This is the target, S-adenosyl-L-homocysteine hydrolase from Sphingomonadales, possibly one domain of it: MGNFIKSTLAAAVLLAVPLNAAHAACWTETAISAAKVRDMETMLMVSALRCRASDPGILPAYNNFVRASRVALTQVNDTLRRQFADQGGLNGYDRYVTSIANRYGAGAEGLNCDDMSSILAAAQAERGSLAGLARLATAANVEPVLTGSRCALVVASRR
And this is the binder we start from, a minibinder of 84 residues: MDFEEKIEELKDSENGQEFYILFLFLFQADQTGEDADELAEEKIEKLSENDEVDEEELELFKKILENFDDPMDVIVEVSDVFDA

Predicted starting complex, target first:
């Protein structure tokens, strides 16, 4: 007896998490594109900082890229925030983007500054096109670590 | 203690790498149009509640952030020390 208090009739509590977390957690093509661009931007940021001694123009070029792309990069961040609305909200988003910074900030060995400068120049040439930046990230083999399954086949509208 | 010496002391602290990642996170937020000041305040508040973070480390982090108005100057100085 007494278990009723412990149960707290928590059935209502379980129902208070109605979110179809599996569905809300899946990654749409738009969210995957945002993840690719966020990863590439982080890679270029770290590279610009680390390569500035050997390539003095790289950090100014990174700054110009970000300024020209600010609208697209803001949309990337907004898209990623929405991806985490049902995965811990702002705390989940914060952990996700921090993990990106950690991944690139920790792994500088073997960095090819000429390659990074070339990718940055290509990024500048996209002039803030989100679709262009996503295609560039794919061509540069940027592979984001997704926190869930892709929606693609379910949403592919074959249906 | 000058600005570079503060950064070196933070780098050598137990959580130095975690603070480096926070500097990168805040710089990127500023560059992409997010409110880096608000994010920094939120991070500082969470860190002040974390028993594993030394109050001296947190004070160094705050002083480094406050040293320049330009986030670019901060991250350049920080990375010069951390990546040295």
């Amino acid at each position: 007896m007494g278990n009723f208090i412990k149960s707290t009739l928590a059935a209502a509590v379980l129902l208070a998490v109605p979110l179809n977390a599996a569905h809300a957690a899946c990654w749409t093509e738009t969210a995957i594109s945002a993840a690719k661009v966020r990863d590439m931007e982080t890679m270029l940021m770290v590279s610009a900082l680390r390569c500035r001694a050997s390539d003095p123009g790289i950090l100014p070029a990174y700054n110009n890229f970000v300024r020209a792309s600010r609208v697209a990069l803001t949309q990337v961040n907004d898209t990623l925030r929405r991806q985490f609305a049902d995965q811990g909200g702002l705390n989940g988003y914060d952990r996700y983007v921090t993990s990106i910074a950690n991944r690139y900030g920790a792994g500088a060995e073997g960095l090819n500054c000429d390659d990074m400068s070339s990718i940055l120049a290509a990024a500048q040439a996209e002039r803030g096109s989100l679709a262009g930046l996503a295609r560039l990230a794919t061509a540069a083999n940027v592979e984001p670590v997704l926190t869930g399954s892709r929606c693609a086949l379910v949403v592919a509208s074959r249906r | 203690m000058d600005f570079e010496e503060k950064i070196e002391e933070l780098k050598d602290s137990e959580n130095g790498q975690e603070f480096y990642i926070l500097f990168l996170f805040l710089f990127q937020a500023d560059q992409t149009g997010e409110d880096a000041d608000e994010l920094a305040e939120e991070k500082i508040e969470k860190l002040s509640e974390n028993d594993e973070v030394d109050e001296e480390e947190l004070e160094l982090f705050k002083k480094i952030l406050e040293n320049f108005d330009d986030p670019m100057d901060v991250i350049v100085e920080v990375s010069d020390v951390f990546d040295a």

The enzyme family splits S-adenosyl-L-homocysteine into adenosine and homocysteine. What concerns us is a helical surface on it. Greasy target residues such as Met45, Leu49, Leu59, Tyr62, Leu73, Val97 and Ala101 sit among polar ones, Thr42, Asn63, Asn77, Asn91 and Asn102, and charged ones, Arg50, Arg52, Arg81 and Asp94.

The binder meets this surface mainly with its second helix, helped by its third and fifth helices and by Glu34 in a loop. Each round makes two changes to the best design so far, which I call the reference. The structures are models, and whether a change helps, hurts or does nothing is also a computed verdict, not a laboratory measurement.

## Round 1: Leu24 and Gln28

We begin mid-helix 2, with Leu24 to Gly and Gln28 to Ile. In the reference, Leu24 rests against the target's Met45. Gln28 hydrogen-bonds to the target's Arg38 and Thr42 and lies along Arg38, Glu41 and Met45.

The double change is strongly disfavored by the calculation, so the reference stays. The model no longer places the binder reliably, so there are no new contacts to read. A plausible reason is that isoleucine cannot hydrogen-bond through its side chain where glutamine had polar partners, though the glycine may matter as much.

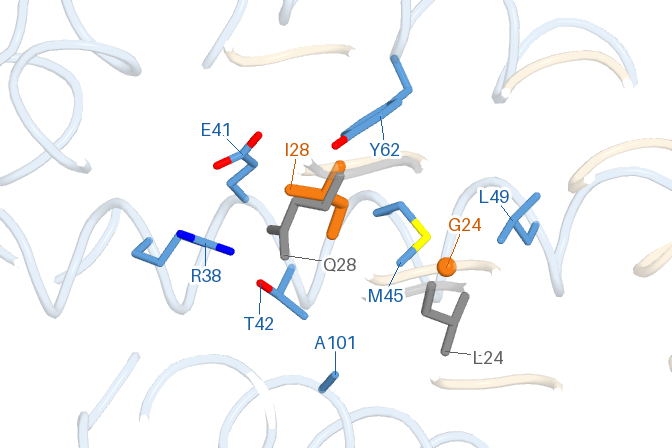
Leu24 to Gly and Gln28 to Ile, with the old side chains in gray, the new ones in orange and target residues including Arg38, Thr42 and Met45 in blue. Here and below, any dashes link polar atoms that lie close in one sampled model; the text goes by what most predictions agree on, which may be fewer bonds.

## Round 2: Glu34 and Val76

Next come Glu34 to Arg and Val76 to Leu. The loop residue Glu34 forms a salt bridge with the target's Arg81 and a hydrogen bond to Tyr93. Val76, on helix 5, hydrogen-bonds to the target's Arg52 through its backbone.

This pair makes a poorer predicted binder, and the reference is kept. Arg34 now sits near Arg81, positive beside positive, although it does find a salt bridge with the target's Asp94. Leu76 keeps the backbone bond and also lies against Arg52. The likeliest cost is the charge reversal facing Arg81.

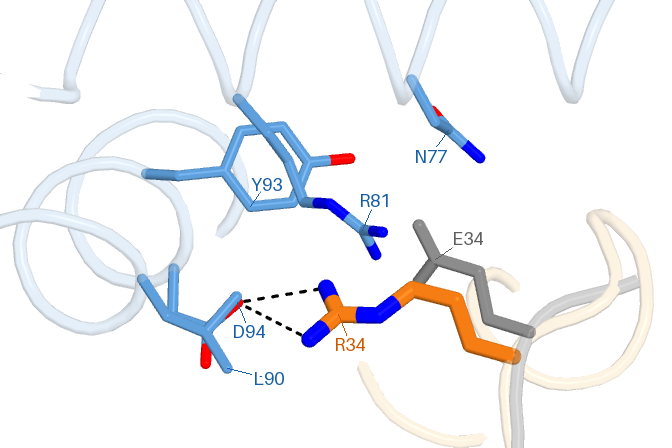
Glu34 to Arg, shown with the target's Asn77, Arg81, Tyr93 and Asp94.

## Round 3: Gln28 and Glu34

Both positions return with new side chains: Gln28 to Met and Glu34 to Lys. The old residues are the ones we know, Gln28 bonded to the target's Arg38 and Thr42, and Glu34 paired with Arg81.

The prediction drops a long way, and we keep the reference. Again the modelled placement is too uncertain to give contacts. Methionine gives up the glutamine's polar group and lysine reverses a charge that suited Arg81; either could contribute, and the round cannot separate them.

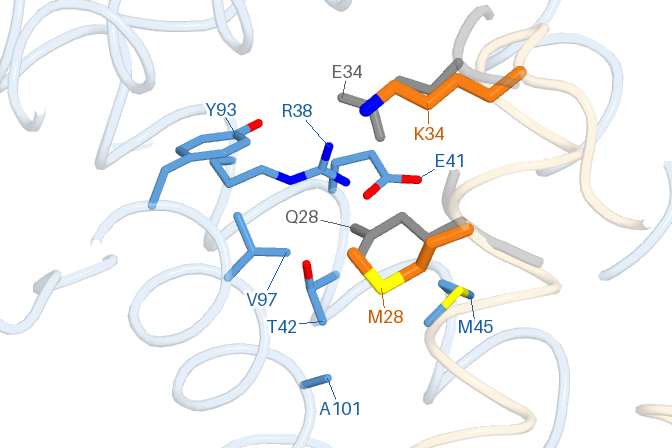
Gln28 to Met and Glu34 to Lys, near the target's Arg38, Thr42, Met45 and Tyr93.

## Round 4: Leu24 and Gln31

Here helix 2 receives two large aromatics, Leu24 to Tyr and Gln31 to Trp. Leu24 rests against the target's Met45. Gln31 hydrogen-bonds to the target's Asn63 with its side chain and to Arg70 with its backbone.

The result is a much poorer predicted binder, so nothing carries forward. No dependable pose emerges, and the contacts cannot tell us why. Size is a reasonable suspicion, since both new side chains are bulkier than those they replace.

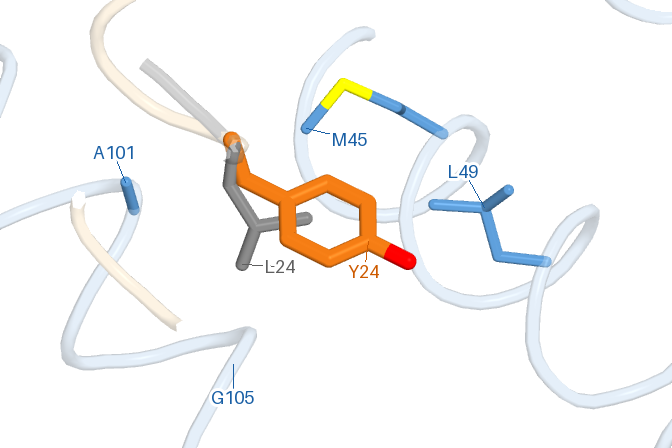
Leu24 to Tyr, with the variant laid onto the earlier design's pose near the target's Met45, Leu49 and Ala101.

## Round 5: Phe25 and Gln31

Now Phe25 to His and Gln31 to Phe. Phe25 sits against the target's Val97, while Gln31 has its bonds to Asn63 and Arg70.

The calculation disfavors the pair, and the reference holds. His25 makes only glancing contact with the target's Arg38, Asp94, Val97 and Thr98. Phe31 does find surface, against Asn63, Val66 and Arg67, but it has no side-chain hydrogen bond to offer Asn63. That lost polarity is a likely part of the cost.

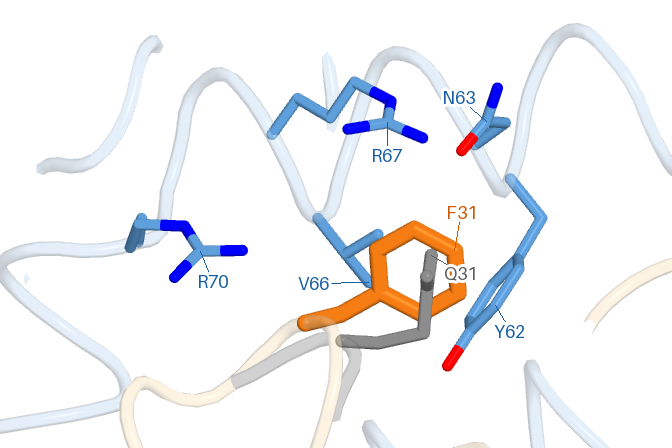
Gln31 to Phe, beside the target's Asn63, Val66, Arg67 and Arg70.

## Round 6: Ile21 and Met72

This round swaps two greasy residues for polar ones: Ile21 to Ser on helix 2 and Met72 to Glu on helix 5. Ile21 lies against the target's Ala101 and Asn102, and Met72 against Leu59 and Asn63.

The pair is a better predicted binder and becomes the reference. Ser21 keeps both neighbors and adds a hydrogen bond to Asn102. Glu72 keeps Leu59 and gains a hydrogen bond to Asn63. Two backbone bonds disappear, from Thr32 to the target's Thr74 and from Val76 to Arg52. The inference is that polar side chains suit these asparagines, but the two changes are not tested apart.

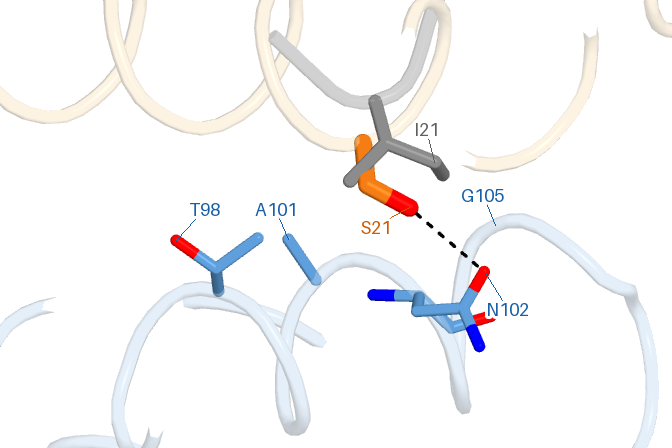
Ile21 to Ser, facing the target's Ala101 and Asn102.

## Round 7: Phe27 and Lys46

From the new reference, the changes are Phe27 to His and Lys46 to Glu. Phe27 rests against the target's Met45; Lys46, on helix 3, hydrogen-bonds to Asn91.

This is a poorer predicted binder, and the reference is unchanged. His27 still reaches Met45, but Glu46 only grazes Asn91 and its hydrogen bond is gone. Elsewhere, the binder's Ser79 loses its bond to the target's Arg52. The missing bond to Asn91 may explain some of the decline.

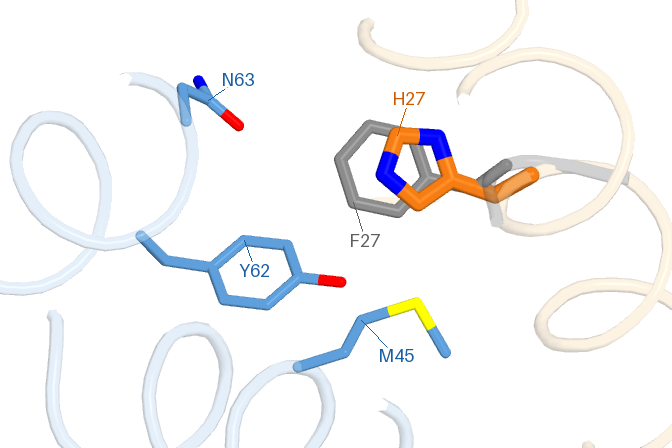
Phe27 to His, near the target's Met45, Tyr62 and Asn63.

## Round 8: Thr32 and Asp80

Two leucines go in, Thr32 to Leu and Asp80 to Leu. Thr32 sits against the target's Leu73, and Asp80, on helix 5, forms a salt bridge with Arg52.

The predicted loss is large, and the reference stays. The variant has no trustworthy pose, so its contacts remain unknown. Leucine cannot pair with a positive charge, which makes the lost partner for Arg52 a sensible suspect.

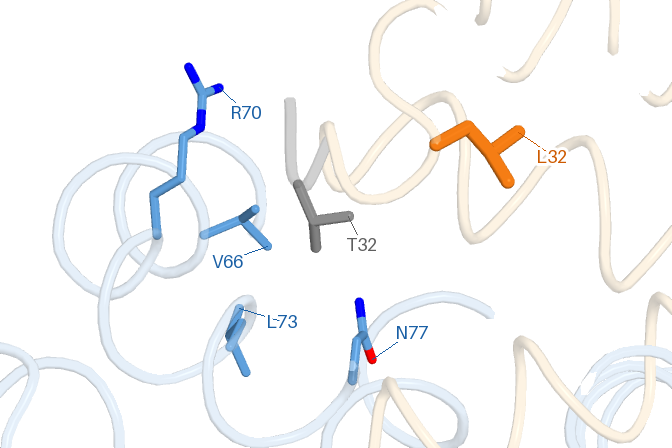
Thr32 to Leu, with the variant laid onto the earlier design's pose near the target's Val66, Leu73 and Asn77.

## Round 9: Gln31 and Lys43

Gln31 to Phe returns, now beside Lys43 to Arg. Gln31 bonds to the target's Asn63, and Lys43, on helix 3, forms a salt bridge with Asp94.

Ranked well below the reference, the pair is dropped. Arg43 looks well placed: it hydrogen-bonds to the backbone of Asp94, lies against that residue and bonds to Thr98. Phe31 touches Asn63 and Val66 without the old hydrogen bond. Losing that bond is again the plainer explanation, though the contacts hardly account for so large a drop.

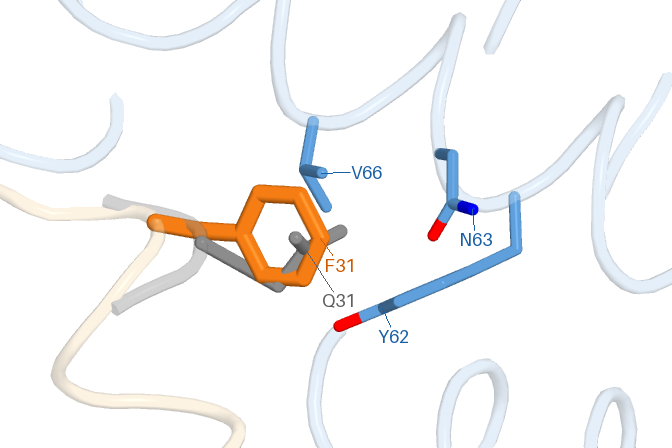
Gln31 to Phe in the newer reference, with the target's Tyr62, Asn63 and Val66.

## Round 10: Glu72 and Val76

On helix 5 we try Glu72 to Phe and Val76 to Ile. Glu72 touches the target's Leu59 and hydrogen-bonds to Asn63; Val76 lies against Arg52.

The calculation strongly disfavors this, so Glu72 and Val76 remain. Phe72 covers both Leu59 and Asn63, and Ile76 gains a backbone bond to Arg52 and contact with Leu59. More contact, then, but a worse prediction. The likely weakness is that phenylalanine cannot hydrogen-bond to Asn63.

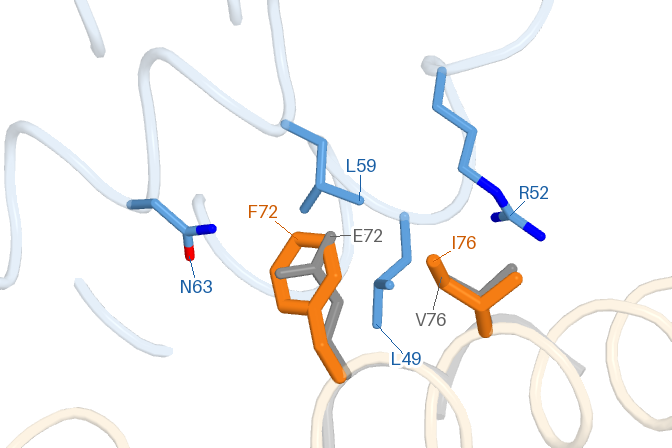
Glu72 to Phe and Val76 to Ile, around the target's Arg52, Leu59 and Asn63.

## Round 11: Lys43 and Ser79

The changes are Lys43 to Asn and Ser79 to Leu. Lys43 pairs with the target's Asp94, and Ser79 hydrogen-bonds to Arg52.

Together they give a poorer predicted binder, and the reference survives. Asn43 has only a faint contact with Asp94. Leu79 settles against Leu49 and Arg50, and nearby binder residues pick up contacts too, including a hydrogen bond from Tyr20 to Arg50. None of this makes up the difference; asparagine's lack of positive charge opposite Asp94 is a likely reason.

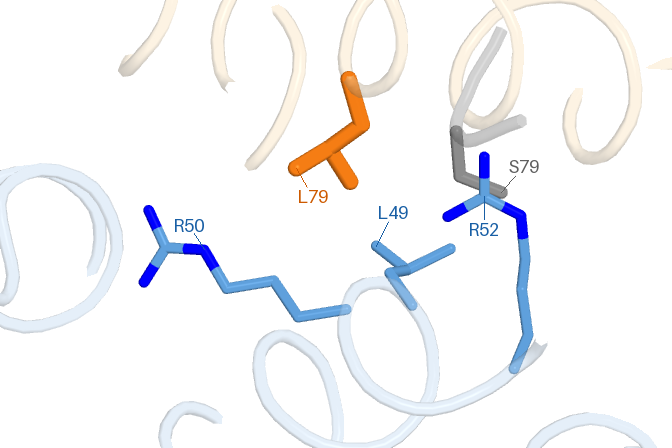
Ser79 to Leu, against the target's Leu49, Arg50 and Arg52.

## Round 12: Glu34 and Lys43

Both members of this pair carry charge: Glu34 to Arg and Lys43 to Pro. Glu34 now bonds to the target's Asn77 as well as pairing with Arg81, and Lys43 still pairs with Asp94.

The prediction worsens, and neither change is kept. Neither new residue holds a lasting contact with the target. Two salt bridges vanish at once, which probably matters, and proline is also a poor fit within a helix.

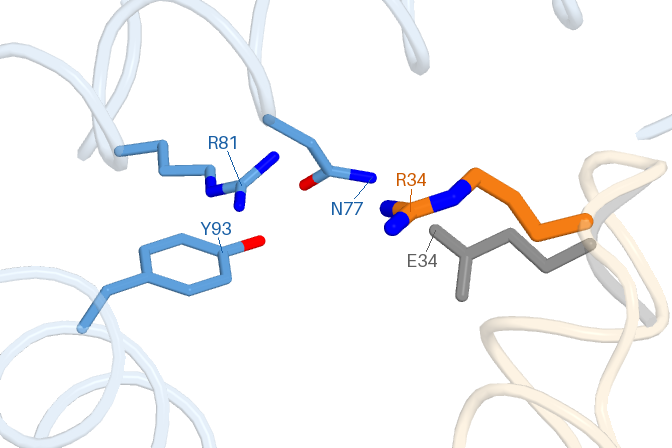
Glu34 to Arg, with the target's Asn77, Arg81 and Tyr93.

## Round 13: Ser21 and Phe27

Helix 2 takes Ser21 to Asp and Phe27 to Met. Ser21 touches the target's Ala101 and Asn102 and hydrogen-bonds to the latter, while Phe27 covers Met45.

This comes out as a much poorer predicted binder, and the reference stands. Asp21 still meets Asn102 but loses the hydrogen bond and the contact with Ala101. Met27 keeps Met45. A charged side chain may simply suit the neighborhood of Ala101 less well than a small neutral one.

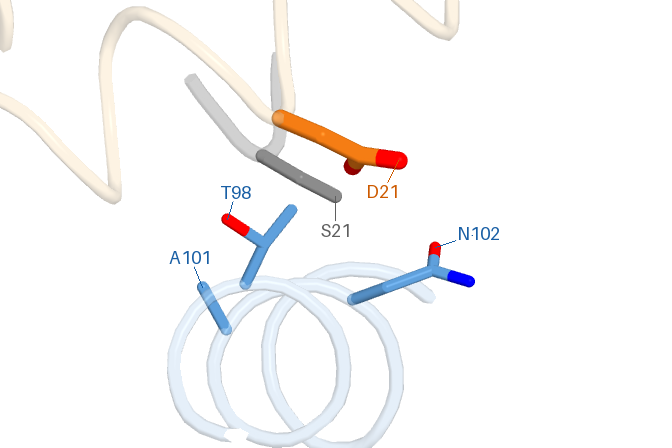
Ser21 to Asp, near the target's Thr98, Ala101 and Asn102.

## Round 14: Glu34 and Ile75

Now Glu34 to Met and Ile75 to Leu. Glu34 has its bonds to the target's Asn77 and Arg81; Ile75, on helix 5, sits against Leu49.

The pair falls far behind the reference and goes no further. Leu75 holds on to Leu49, but Met34 merely brushes Arg81. An uncharged side chain cannot replace the salt bridge, the likeliest loss here.

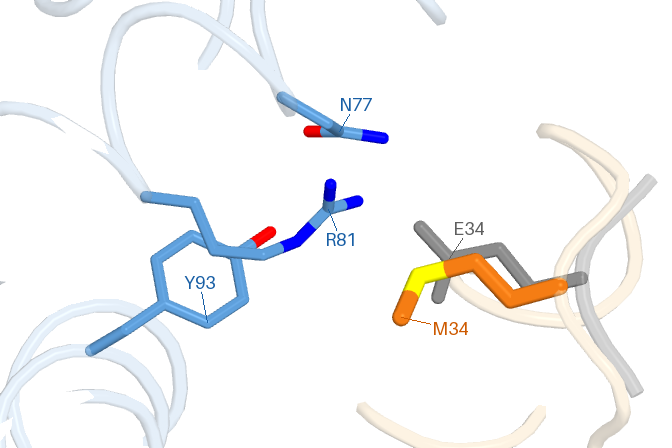
Glu34 to Met, opposite the target's Asn77, Arg81 and Tyr93.

## Round 15: Leu22 and Asp83

One change is on helix 2, Leu22 to Glu, and one near the binder's end, Asp83 to Phe. Leu22 has only slight contact with the target's Thr98. Asp83 lies against Arg50 and forms a salt bridge with it.

The calculation favors this pair, which becomes the new reference. Glu22 comes near the target's Asp94, negative beside negative, which is not an obvious gain. Phe83 gives up the salt bridge but covers both Arg50 and Ala108. Its larger nonpolar surface is the more natural explanation, though neither change is isolated.

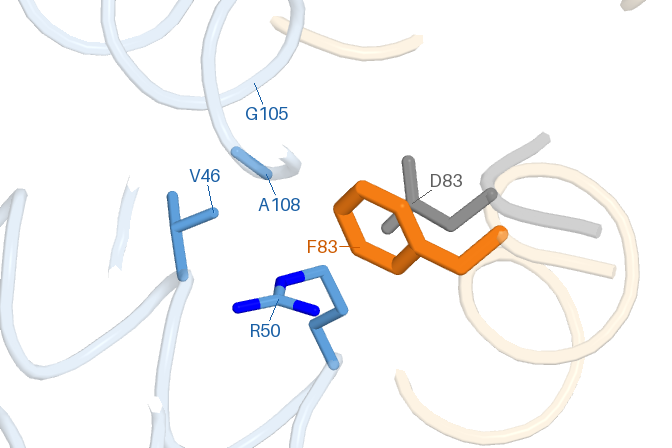
Asp83 to Phe, near the target's Arg50, Gly105 and Ala108.

## Round 16: Lys46 and Ser79

Lys46 to Ile is paired with Ser79 to Leu. Lys46 hydrogen-bonds to the target's Asn91, and Ser79 now has just a light contact with Leu49.

The prediction is much poorer, so the reference remains. Ile46 keeps only a trace of contact with Asn91, while Leu79 presses on Leu49. At the same time Phe83 loses Ala108, Leu24 loses Val46 and Gln17 loses Ala106. Isoleucine's inability to hydrogen-bond to Asn91 probably contributes.

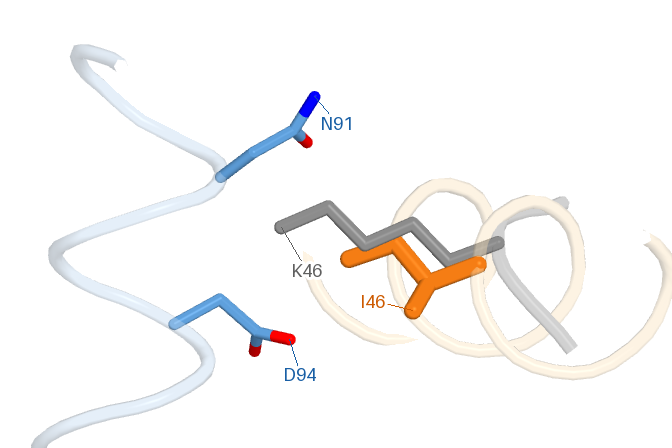
Lys46 to Ile, with the old binder laid onto the new pose near the target's Asn91 and Asp94.

## Round 17: Thr32 and Glu42

Here we have Thr32 to Gln and Glu42 to Arg. Thr32 sits against the target's Leu73; Glu42, on helix 3, has no lasting target contact.

The calculation calls it level with the reference, which is therefore kept. Gln32 stays on Leu73 and adds hydrogen bonds to Glu41 and Asn77. Arg42 reaches Leu90 and forms a salt bridge with Asp94. Yet Phe83 loses its contact with Ala108, which may offset some of the gain.

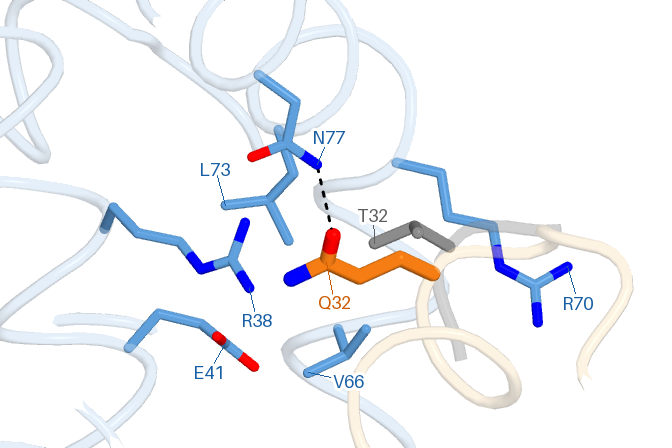
Thr32 to Gln, among the target's Glu41, Leu73 and Asn77.

## Round 18: Tyr20 and Phe25

A hydroxyl leaves one aromatic and joins another: Tyr20 to Phe and Phe25 to Tyr. Tyr20 rests on the target's Gly105, and Phe25 on Val97.

Again there is no real predicted difference, and the reference does not move. Phe20 keeps Gly105. Tyr25 keeps Val97 and adds a hydrogen bond to Asp94. Both positions remain aromatic, which fits the small effect.

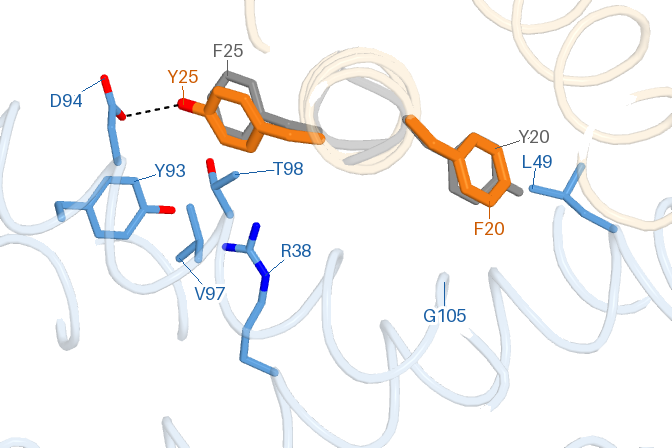
Tyr20 to Phe and Phe25 to Tyr, near the target's Asp94, Val97 and Gly105.

## The design we end with

The overall best is the Round 15 design, with Ser21, Glu22, Glu72 and Phe83, and it is a far better predicted binder than the start: MDFEEKIEELKDSENGQEFYSEFLFLFQADQTGEDADELAEEKIEKLSENDEVDEEELELFKKILENFDDPEDVIVEVSDVFFA

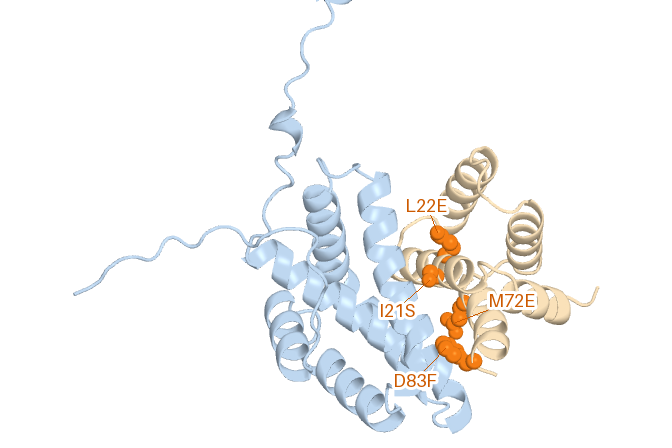
The whole complex, target in pale blue and binder in pale orange, with the side chains that differ from the start as orange spheres.

## What this target wants

The predictions favor a mixed interface, greasy in places and precisely polar in others. On helix 2, Leu24 and Phe27 cover Met45, and no replacement tried there helps. Position 25 faces Val97 and tolerates Phe or Tyr; His appears only in a losing pair.

Between these sit polar positions. Gln28 serves Arg38 and Thr42, and Gln31 serves Asn63; every greasy or aromatic substitute arrives in a disfavored pair. Small, neutral Ser21 suits Ala101 and Asn102, and Glu72 suits Asn63 better than the nonpolar residues tried, as far as paired changes can show.

Charge should be matched. The predictions favor an acid at 34 for Arg81, a base at 43 for Asp94, and Asp80 for Arg52. Lys46 looks useful for Asn91. At 83, a broad aromatic over Arg50 and Ala108 seems to do better than a salt bridge, with the caveat that it came together with Glu22.

What to avoid, then, is adding grease for its own sake. Leu79, Phe31 and Phe72 all gain contact with the target, yet every pair containing them is predicted to be poorer. Because changes always came in twos, these are leanings to test singly, not rules.